# Substitutions in a minibinder against methylmalonyl-CoA epimerase

An arginine sits right beside a glutamate on one loop of the target, placing opposite charges next to each other in the binding site. The target is methylmalonyl-CoA epimerase from a candidate division TA06 bacterium, and the binder is a helical minibinder of 79 residues. All structures here are computed models, and every binding outcome is a prediction drawn from them, not a measurement.

Target sequence: MIREMDHIGIAVENIEKAIETYTRLFGVTVDHREELSERSLEVAFLKVGDVMLELICPTSEESIVHKFLENKGEGLHHLCFKTDNVEETVQELKNQSFRLAQMPAKGAHGRIVAFLHPRDCHGVLIELAQEA

Starting binder: SREALKRKVEIRVDDIMMYLPDLEDEEIERAAELVLEIFQNKGNEKIVDEKLKELKELLEKKGIKEDFWKWFSKVLRKQ

Backbone model:
């Protein structure tokens, strides 16, 4: 079951500069930072009211986010929605002909995440996240 | 470890799926096998070259762009 939005992901080239910009813009501090070494990513979460922003930055050229930055530059990357059970939700969505762009795997905060293919979502990359 | 290798394979297959939305399940499974063989045969340039060639041919049918392939093949060799 898909529930409320969890966060909005923003791809950035320099995470320290992006943190400075967004913390100053919104008057907030970093809520959580984490390195996802398996994806060659660093992430920073900023809570702005009831909305969570996730800044994502590649730590090496091996990250697909590095390729995203080369092709599209910095900007909106994905929307994430909460689900109670990612495996069940993925199976239900596959039965409705939604394809996965990423199999369920460990994400930030120890959560299990999966991505739907953006072509099935009008070009929007949708992430589903289950609490650990 | 075996789990770490499986995870690396899954990540690279996810990259393919994000770039090429039109892959069929059989093509995804074959791509995963080829990536696994590349990782298992690191240091054996003949086998790695053969598997990269097969992978490129598989993906060319779906319209892989040369600049993406150059980046991706470099990523696979660095594992």
């Amino acid at each position: 079951m898909i529930r409320e939005m969890d966060h909005i992901g923003i791809a950035v080239e320099n995470i320290e500069k992006a943190i400075e910009t967004y913390t100053r813009l919104f008057g907030v501090t970093v809520d959580h930072r984490e390195e996802l070494s398996e994806r060659s990513l660093e992430v920073a979460f900023l809570k702005v009211g009831d909305v969570m922003l996730e800044l994502i930055c590649p730590t090496s050229e091996e990250s697909i986010v590095h390729k995203f930055l080369e092709n599209k530059g910095e900007g909106l990357h994905h929307l994430c929605f909460k689900t109670d059970n990612v495996e069940e939700t993925v199976q239900e969505l596959k039965n409705q002909s939604f394809r996965l762009a990423q199999m369920p795997a460990k994400g930030a905060h120890g959560r299990i995440v999966a991505f739907l293919h953006p072509r099935d979502c009008h070009g929007v990359l949708i992430e589903l996240a289950q609490e650990a | 470890s075996r789990e770490a290798l499986k995870r690396k394979v899954e990540i690279r297959v996810d990259d393919i799926m994000m770039y090429l939305p039109d892959l069929e399940d059989e093509e995804i499974e074959r791509a995963a096998e080829l990536v696994l063989e590349i990782f298992q045969n690191k240091g054996n340039e003949k086998i790695v070259d053969e598997k990269l060639k097969e992978l490129k041919e598989l993906l060319e049918k779906k319209g892989i762009k040369e600049d993406f392939w150059k980046w991706f093949s470099k990523v696979l060799r660095k594992q």

That loop pair is the target's E38 and R39. In the starting design, the binder's first helix runs past them and also reaches target I64 and the stretch from L100 to M103. The binder loop after it meets target R99, H117 and R119, while the fourth helix lies against target E61 to K67. Each mutant is made from the baseline, meaning the best design so far, and is compared with it.

## D15E

Does D15E weaken the interaction between binder and target? Yes, the predicted interaction is far weaker. D15, on the binder's first helix, rests against target I64. Glutamate keeps the charge and adds one methylene, but the mutant cannot be placed reliably on the target, so its contacts offer no explanation. The starting design remains the baseline.

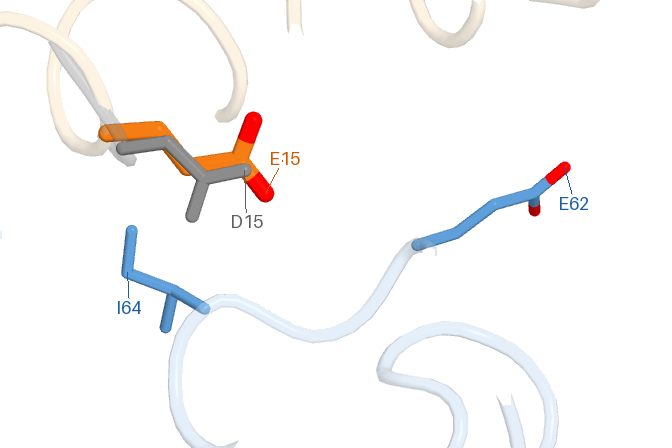
D15E near target E62 and I64, with the old side chain in gray, the new one in orange and target residues in blue. Each close-up shows one of several predicted models, with close polar atoms joined by dashes; some don't hold up in repeat predictions, and the text doesn't count them.

## D14E

What happens to binding if we go with D14E? It is predicted to get weaker. On the first helix, binder D14 forms a salt bridge with target R39, lies against Q102 and hydrogen-bonds to the backbone of M103. A longer acid may be unable to satisfy these partners together, though the mutant's position on the target is too uncertain to confirm this. D14 stays.

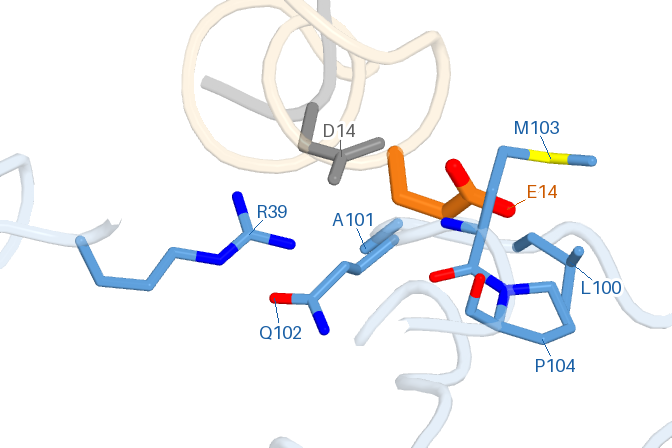
D14E, with the mutant laid onto the earlier design's pose, beside target R39 and L100 to P104.

## F68D

What is the net effect when the baseline takes on F68D? A net gain in predicted binding. F68, on the binder's fourth helix, leans on target K67, and the aspartate forms a salt bridge with that lysine instead. Binder D67 loses its own bridge to K67, while binder M18 gains contact with target P118 and binder Y19 with target K67. Pairing the lysine's charge seems to suit this position better than offering it a ring. F68D is carried forward.

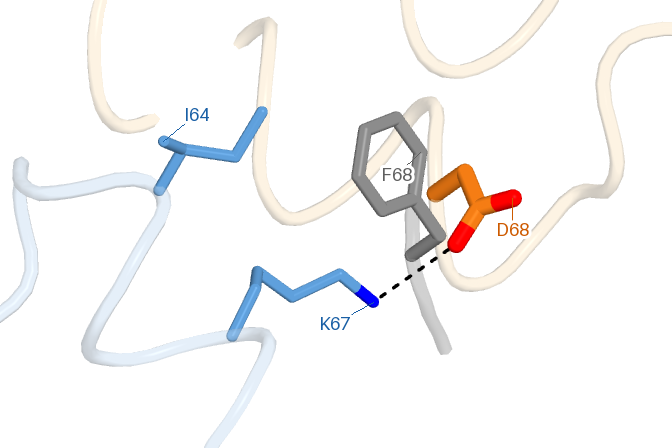
F68D with target I64 and K67.

## P21M

Should I expect P21M to boost binding? No, expect a steep decline. P21, in the loop after the binder's first helix, nestles against target R99, H117 and R119, whereas methionine only grazes H117. Binder M18 also loses its contacts with target H117 and P118, and binder K78 its salt bridge to target E61. New contacts from binder M17 to target A101 and binder W71 to target E62 do not compensate. Proline's rigid ring probably holds the loop in a shape that fits, and it is retained.

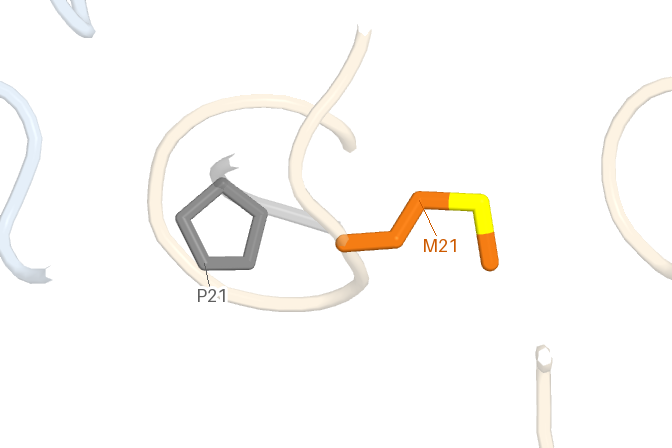
P21M, with the old binder laid onto the new pose and no target residue close enough to draw.

## D15E alongside F68D

Does D15E weaken the interaction now that the baseline carries F68D? Yes, the modelled interaction is again much weaker. This time binder E15 can be seen resting on target I64, just as D15 does, so the contacts do not explain the loss. The substitution is dropped.

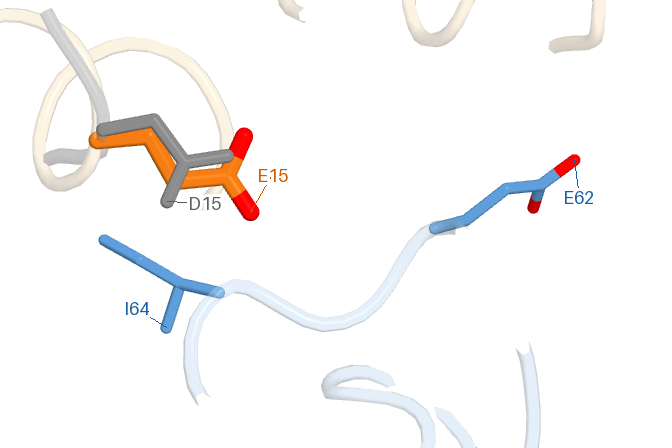
D15E shown with target E62 and I64.

## D14T

What happens to binding with D14T? Predicted binding gets much weaker. Threonine keeps the contact with target Q102 but loses both the salt bridge to R39 and the hydrogen bond to the M103 backbone. Elsewhere, binder M17 picks up target A101, and binder K78 loses its bridge to target E61. A neutral hydroxyl appears to be a poor stand-in for the carboxylate, and the baseline keeps D14.

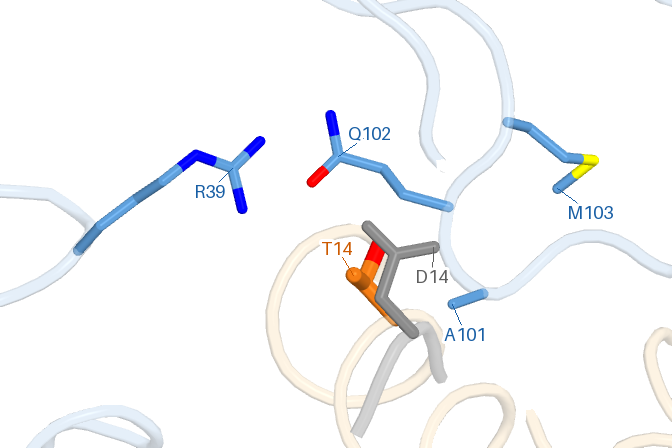
D14T among target R39, A101, Q102 and M103.

## M18A

What is the net effect of altering the baseline to give M18A? A net loss in computed binding. M18, on the binder's first helix, lays its flexible nonpolar side chain against target I64, A101 and P118. Alanine preserves the backbone hydrogen bond to target H117 but reaches none of the other three. The lost hydrophobic packing is the likely cost, and M18 stays.

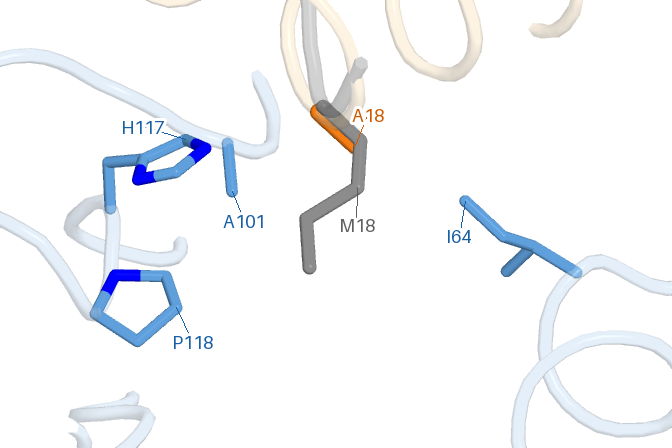
M18A with target I64, A101, H117 and P118.

## R12Q

Should I expect a boost from R12Q? No, expect a decline. From the first helix, binder R12 donates a hydrogen bond to the backbone of target E62. Glutamine can also donate hydrogen bonds, yet it makes no lasting contact here, perhaps because it is shorter and lacks a positive charge to draw it toward this acidic loop. The baseline is unchanged.

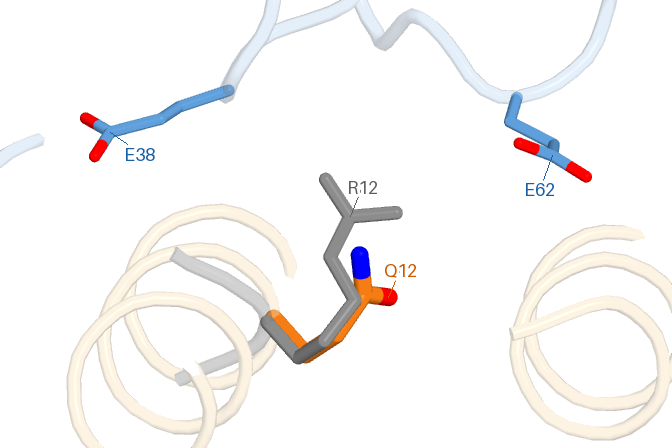
R12Q with target E38 and E62.

## W71R

Does W71R weaken the interaction? Yes, it is predicted to. W71, on the binder's fourth helix, hydrogen-bonds to the backbone of target E61 and covers I64 and K67. Arginine still touches K67 and finds a salt bridge with target E70, but it gives up E61 and I64, and binder D15 also loses touch with I64. The new charge pair apparently cannot replace a broad ring with its own hydrogen-bond donor. W71 is kept.

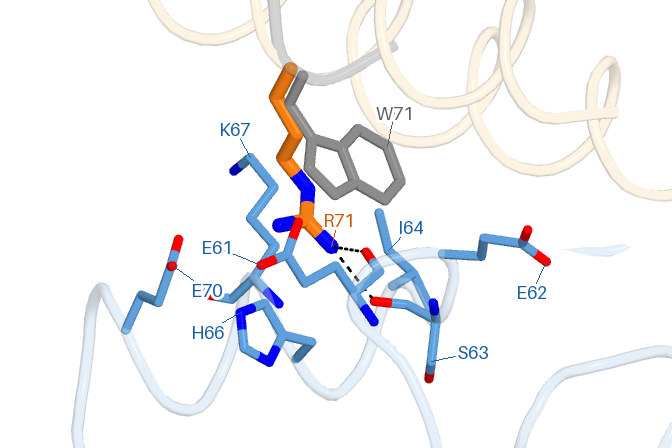
W71R beside target E61 to I64, H66, K67 and E70.

## M17R

What happens if we go with M17R? Predicted binding improves. M17, on the binder's first helix, lies against target L100 and M103, and arginine keeps M103 while trading L100 for A101. Its long aliphatic stem can pack much as methionine does, with the charged tip perhaps left in water. No salt bridge appears, so the contacts leave the reason for the gain unclear. M17R joins F68D in the baseline.

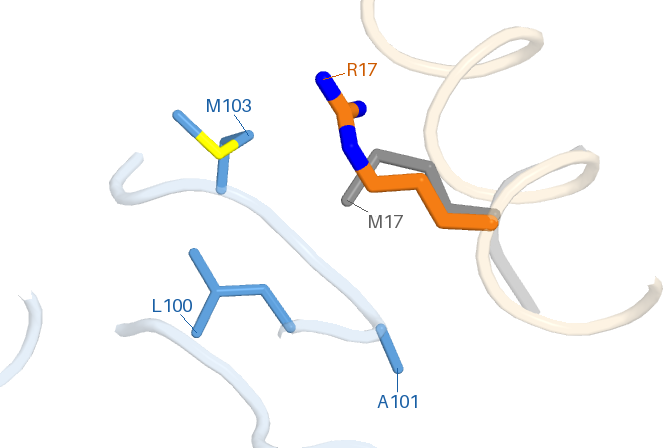
M17R with target L100, A101 and M103.

## M18Q

What is the net effect on binding of M18Q? A predicted net loss. Glutamine retains the contact with target I64 and the backbone hydrogen bond to H117, but lets go of A101 and P118. Binder D22 also loses a salt bridge to target R119. Since glutamine is close to methionine in size, this mutant and M18A together suggest that the position needs both reach and nonpolar character. M18 remains.

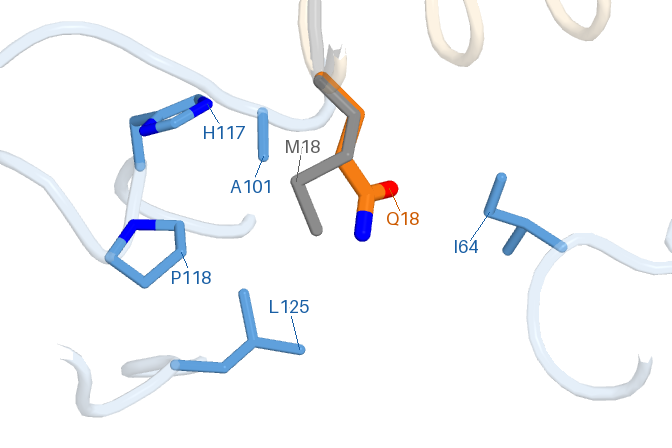
M18Q among target I64, A101, H117, P118 and L125.

## D14G

Should I expect D14G to strengthen binding? No, expect a large drop. Removing the binder's side chain removes its contacts with target R39, Q102 and M103, leaving only a faint brush with A101. Glycine may also loosen the helix, although the loss of polar contacts, shared with D14T, is the simpler explanation. The mutant is set aside.

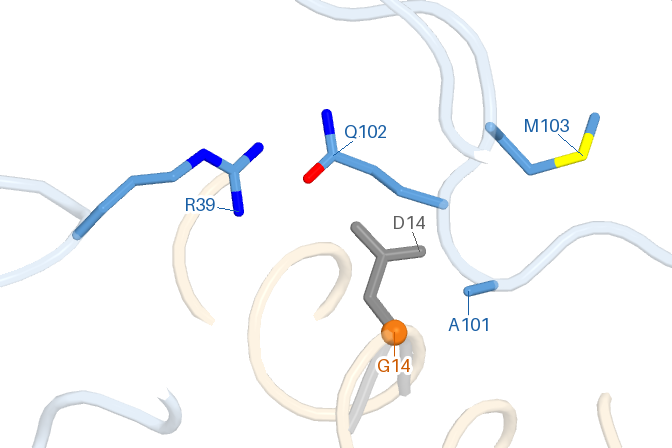
D14G with target R39, A101, Q102 and M103.

## P21T

Does P21T weaken the binder's hold on the target? Yes, greatly, according to the prediction. Threonine is nearer to proline in size than methionine is, yet it keeps no stable contact with target R99, H117, R119 or any other residue. Both replacements free a backbone that proline restrains, which supports the idea that loop shape matters here. P21 stays.

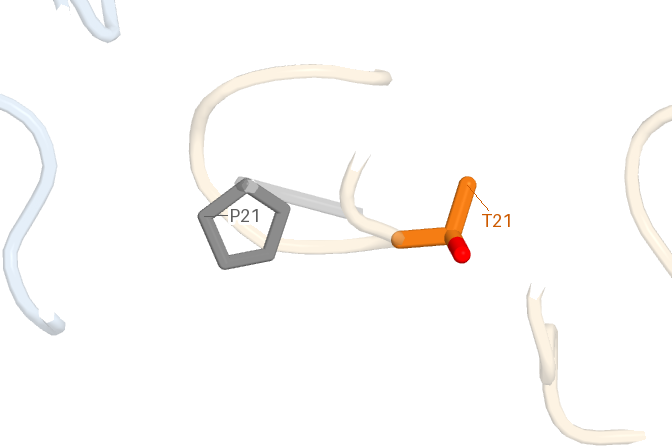
P21T, with the old binder laid onto the new pose and no target residue near enough to be shown.

## Y19F

What happens to binding if we choose Y19F? It is predicted to improve. Y19, on the binder's first helix, only skims target K67, while phenylalanine settles against target I64. On the fourth helix, binder D67 regains its salt bridge to target K67, and binder D68 adds packing against that lysine. Shedding the hydroxyl plausibly lets the ring sit more comfortably on the nonpolar isoleucine. Y19F is carried forward with M17R and F68D.

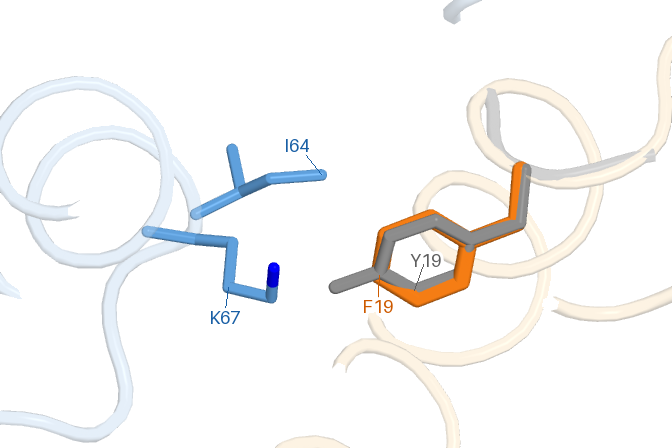
Y19F with target I64 and K67.

## D14Y

What is the net effect of putting D14Y into the baseline? A large net loss in modelled binding. Tyrosine spreads over target I64, A101, Q102 and F115 but makes neither the salt bridge to R39 nor the hydrogen bond to M103. Binder R17 loses target M103, and binder D22 its bridge to target R119. In return, binder F19 gains target K67, and binder R7 no longer sits near the like charge of target R39. Broader packing does not seem to repay the missing polar bonds, so D14 is retained.

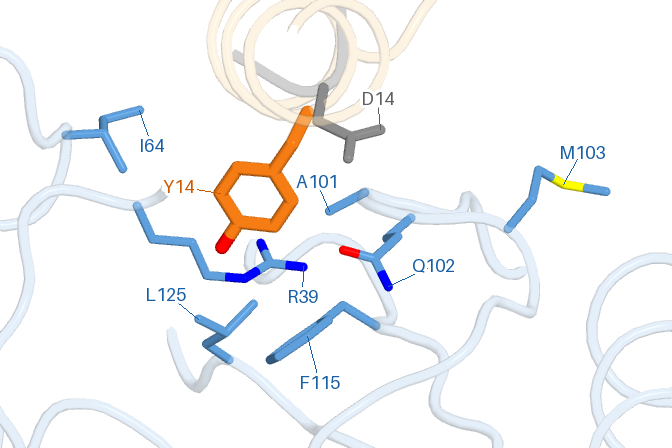
D14Y among target R39, I64, A101, Q102, M103, F115 and L125.

## R7I

Should I expect R7I to boost binding? No, expect about the same. R7, early in the binder's first helix, touches target E38 and forms a salt bridge with it, but also lies close to the positive R39 next door. Isoleucine keeps the packing and drops both charge interactions, so the lost attraction and the relieved repulsion may roughly cancel. The baseline keeps R7.

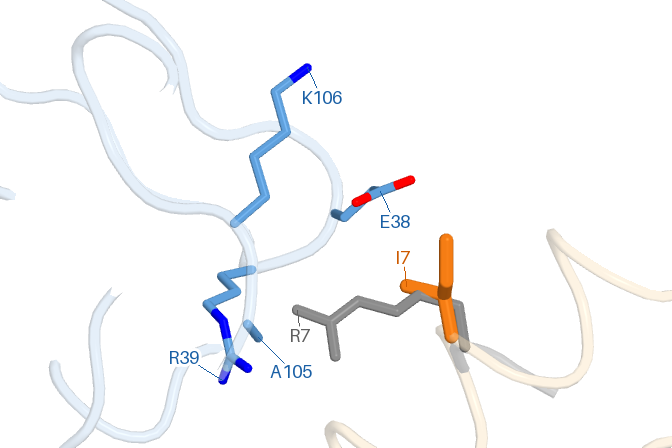
R7I with target E38, R39, A105 and K106.

## W71L

Does W71L weaken the interaction? Yes, the computed interaction is far weaker. In this baseline, binder W71 hydrogen-bonds to the backbone of target E61 and lies across E62, S63, I64 and K67. Leucine holds none of these. Binder R12 also loses its hydrogen bond to target E62, binder D67 its bridge to target K67, and binder D68 its packing there. As with W71R, the effects spread, suggesting that the indole helps seat other residues. W71 stays.

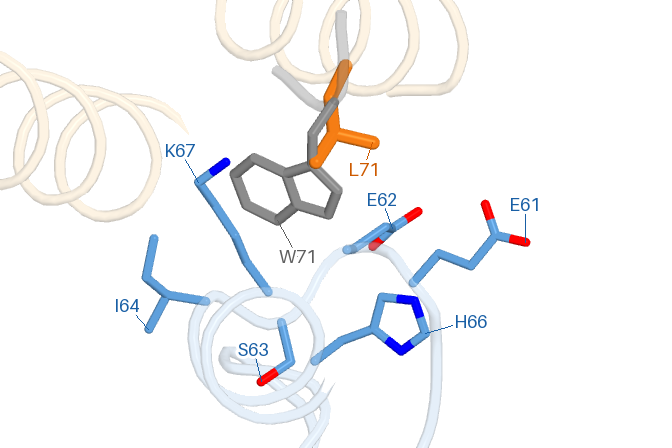
W71L beside target E61 to I64, H66 and K67.

## The resulting design

Which design comes out best overall? The one carrying M17R, Y19F and F68D, which is predicted to bind far better than the starting design and has a confidently modelled interface.

Final binder: SREALKRKVEIRVDDIRMFLPDLEDEEIERAAELVLEIFQNKGNEKIVDEKLKELKELLEKKGIKEDDWKWFSKVLRKQ

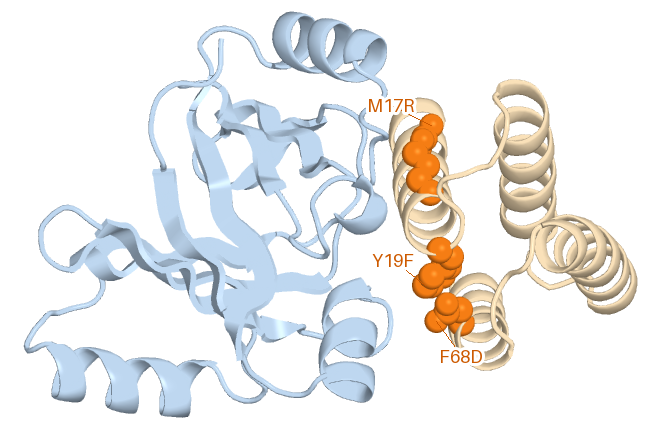
The whole final complex, with the target in pale blue, the binder in pale orange and the side chains from M17R, Y19F and F68D as orange spheres.

## What does this target want from a binder?

The predictions favor an interface built on binder D14, P21 and W71. Position 14 calls for a short acid that can pair with target R39 while hydrogen-bonding to the M103 backbone. Position 21 suits proline, fitted against target R99, H117 and R119. Position 71 suits tryptophan, which covers target I64 and K67 and donates a hydrogen bond to the E61 backbone.

Around these, the models prefer nonpolar side chains at binder positions 18 and 19, with methionine against target A101 and P118 and phenylalanine against target I64. They favor binder R12 for reaching the target's E62 backbone and binder D68 for pairing with target K67. Binder D15 and R17 are also preferred, for reasons the contacts do not settle, while position 7 accepts arginine or isoleucine about equally.

The predictions argue against lengthening the acids at binder positions 14 and 15, replacing the loop proline, shortening R12, making position 18 small or polar, or exchanging W71 for leucine or arginine. They also caution against giving up a well-placed polar bond at position 14 for extra packing.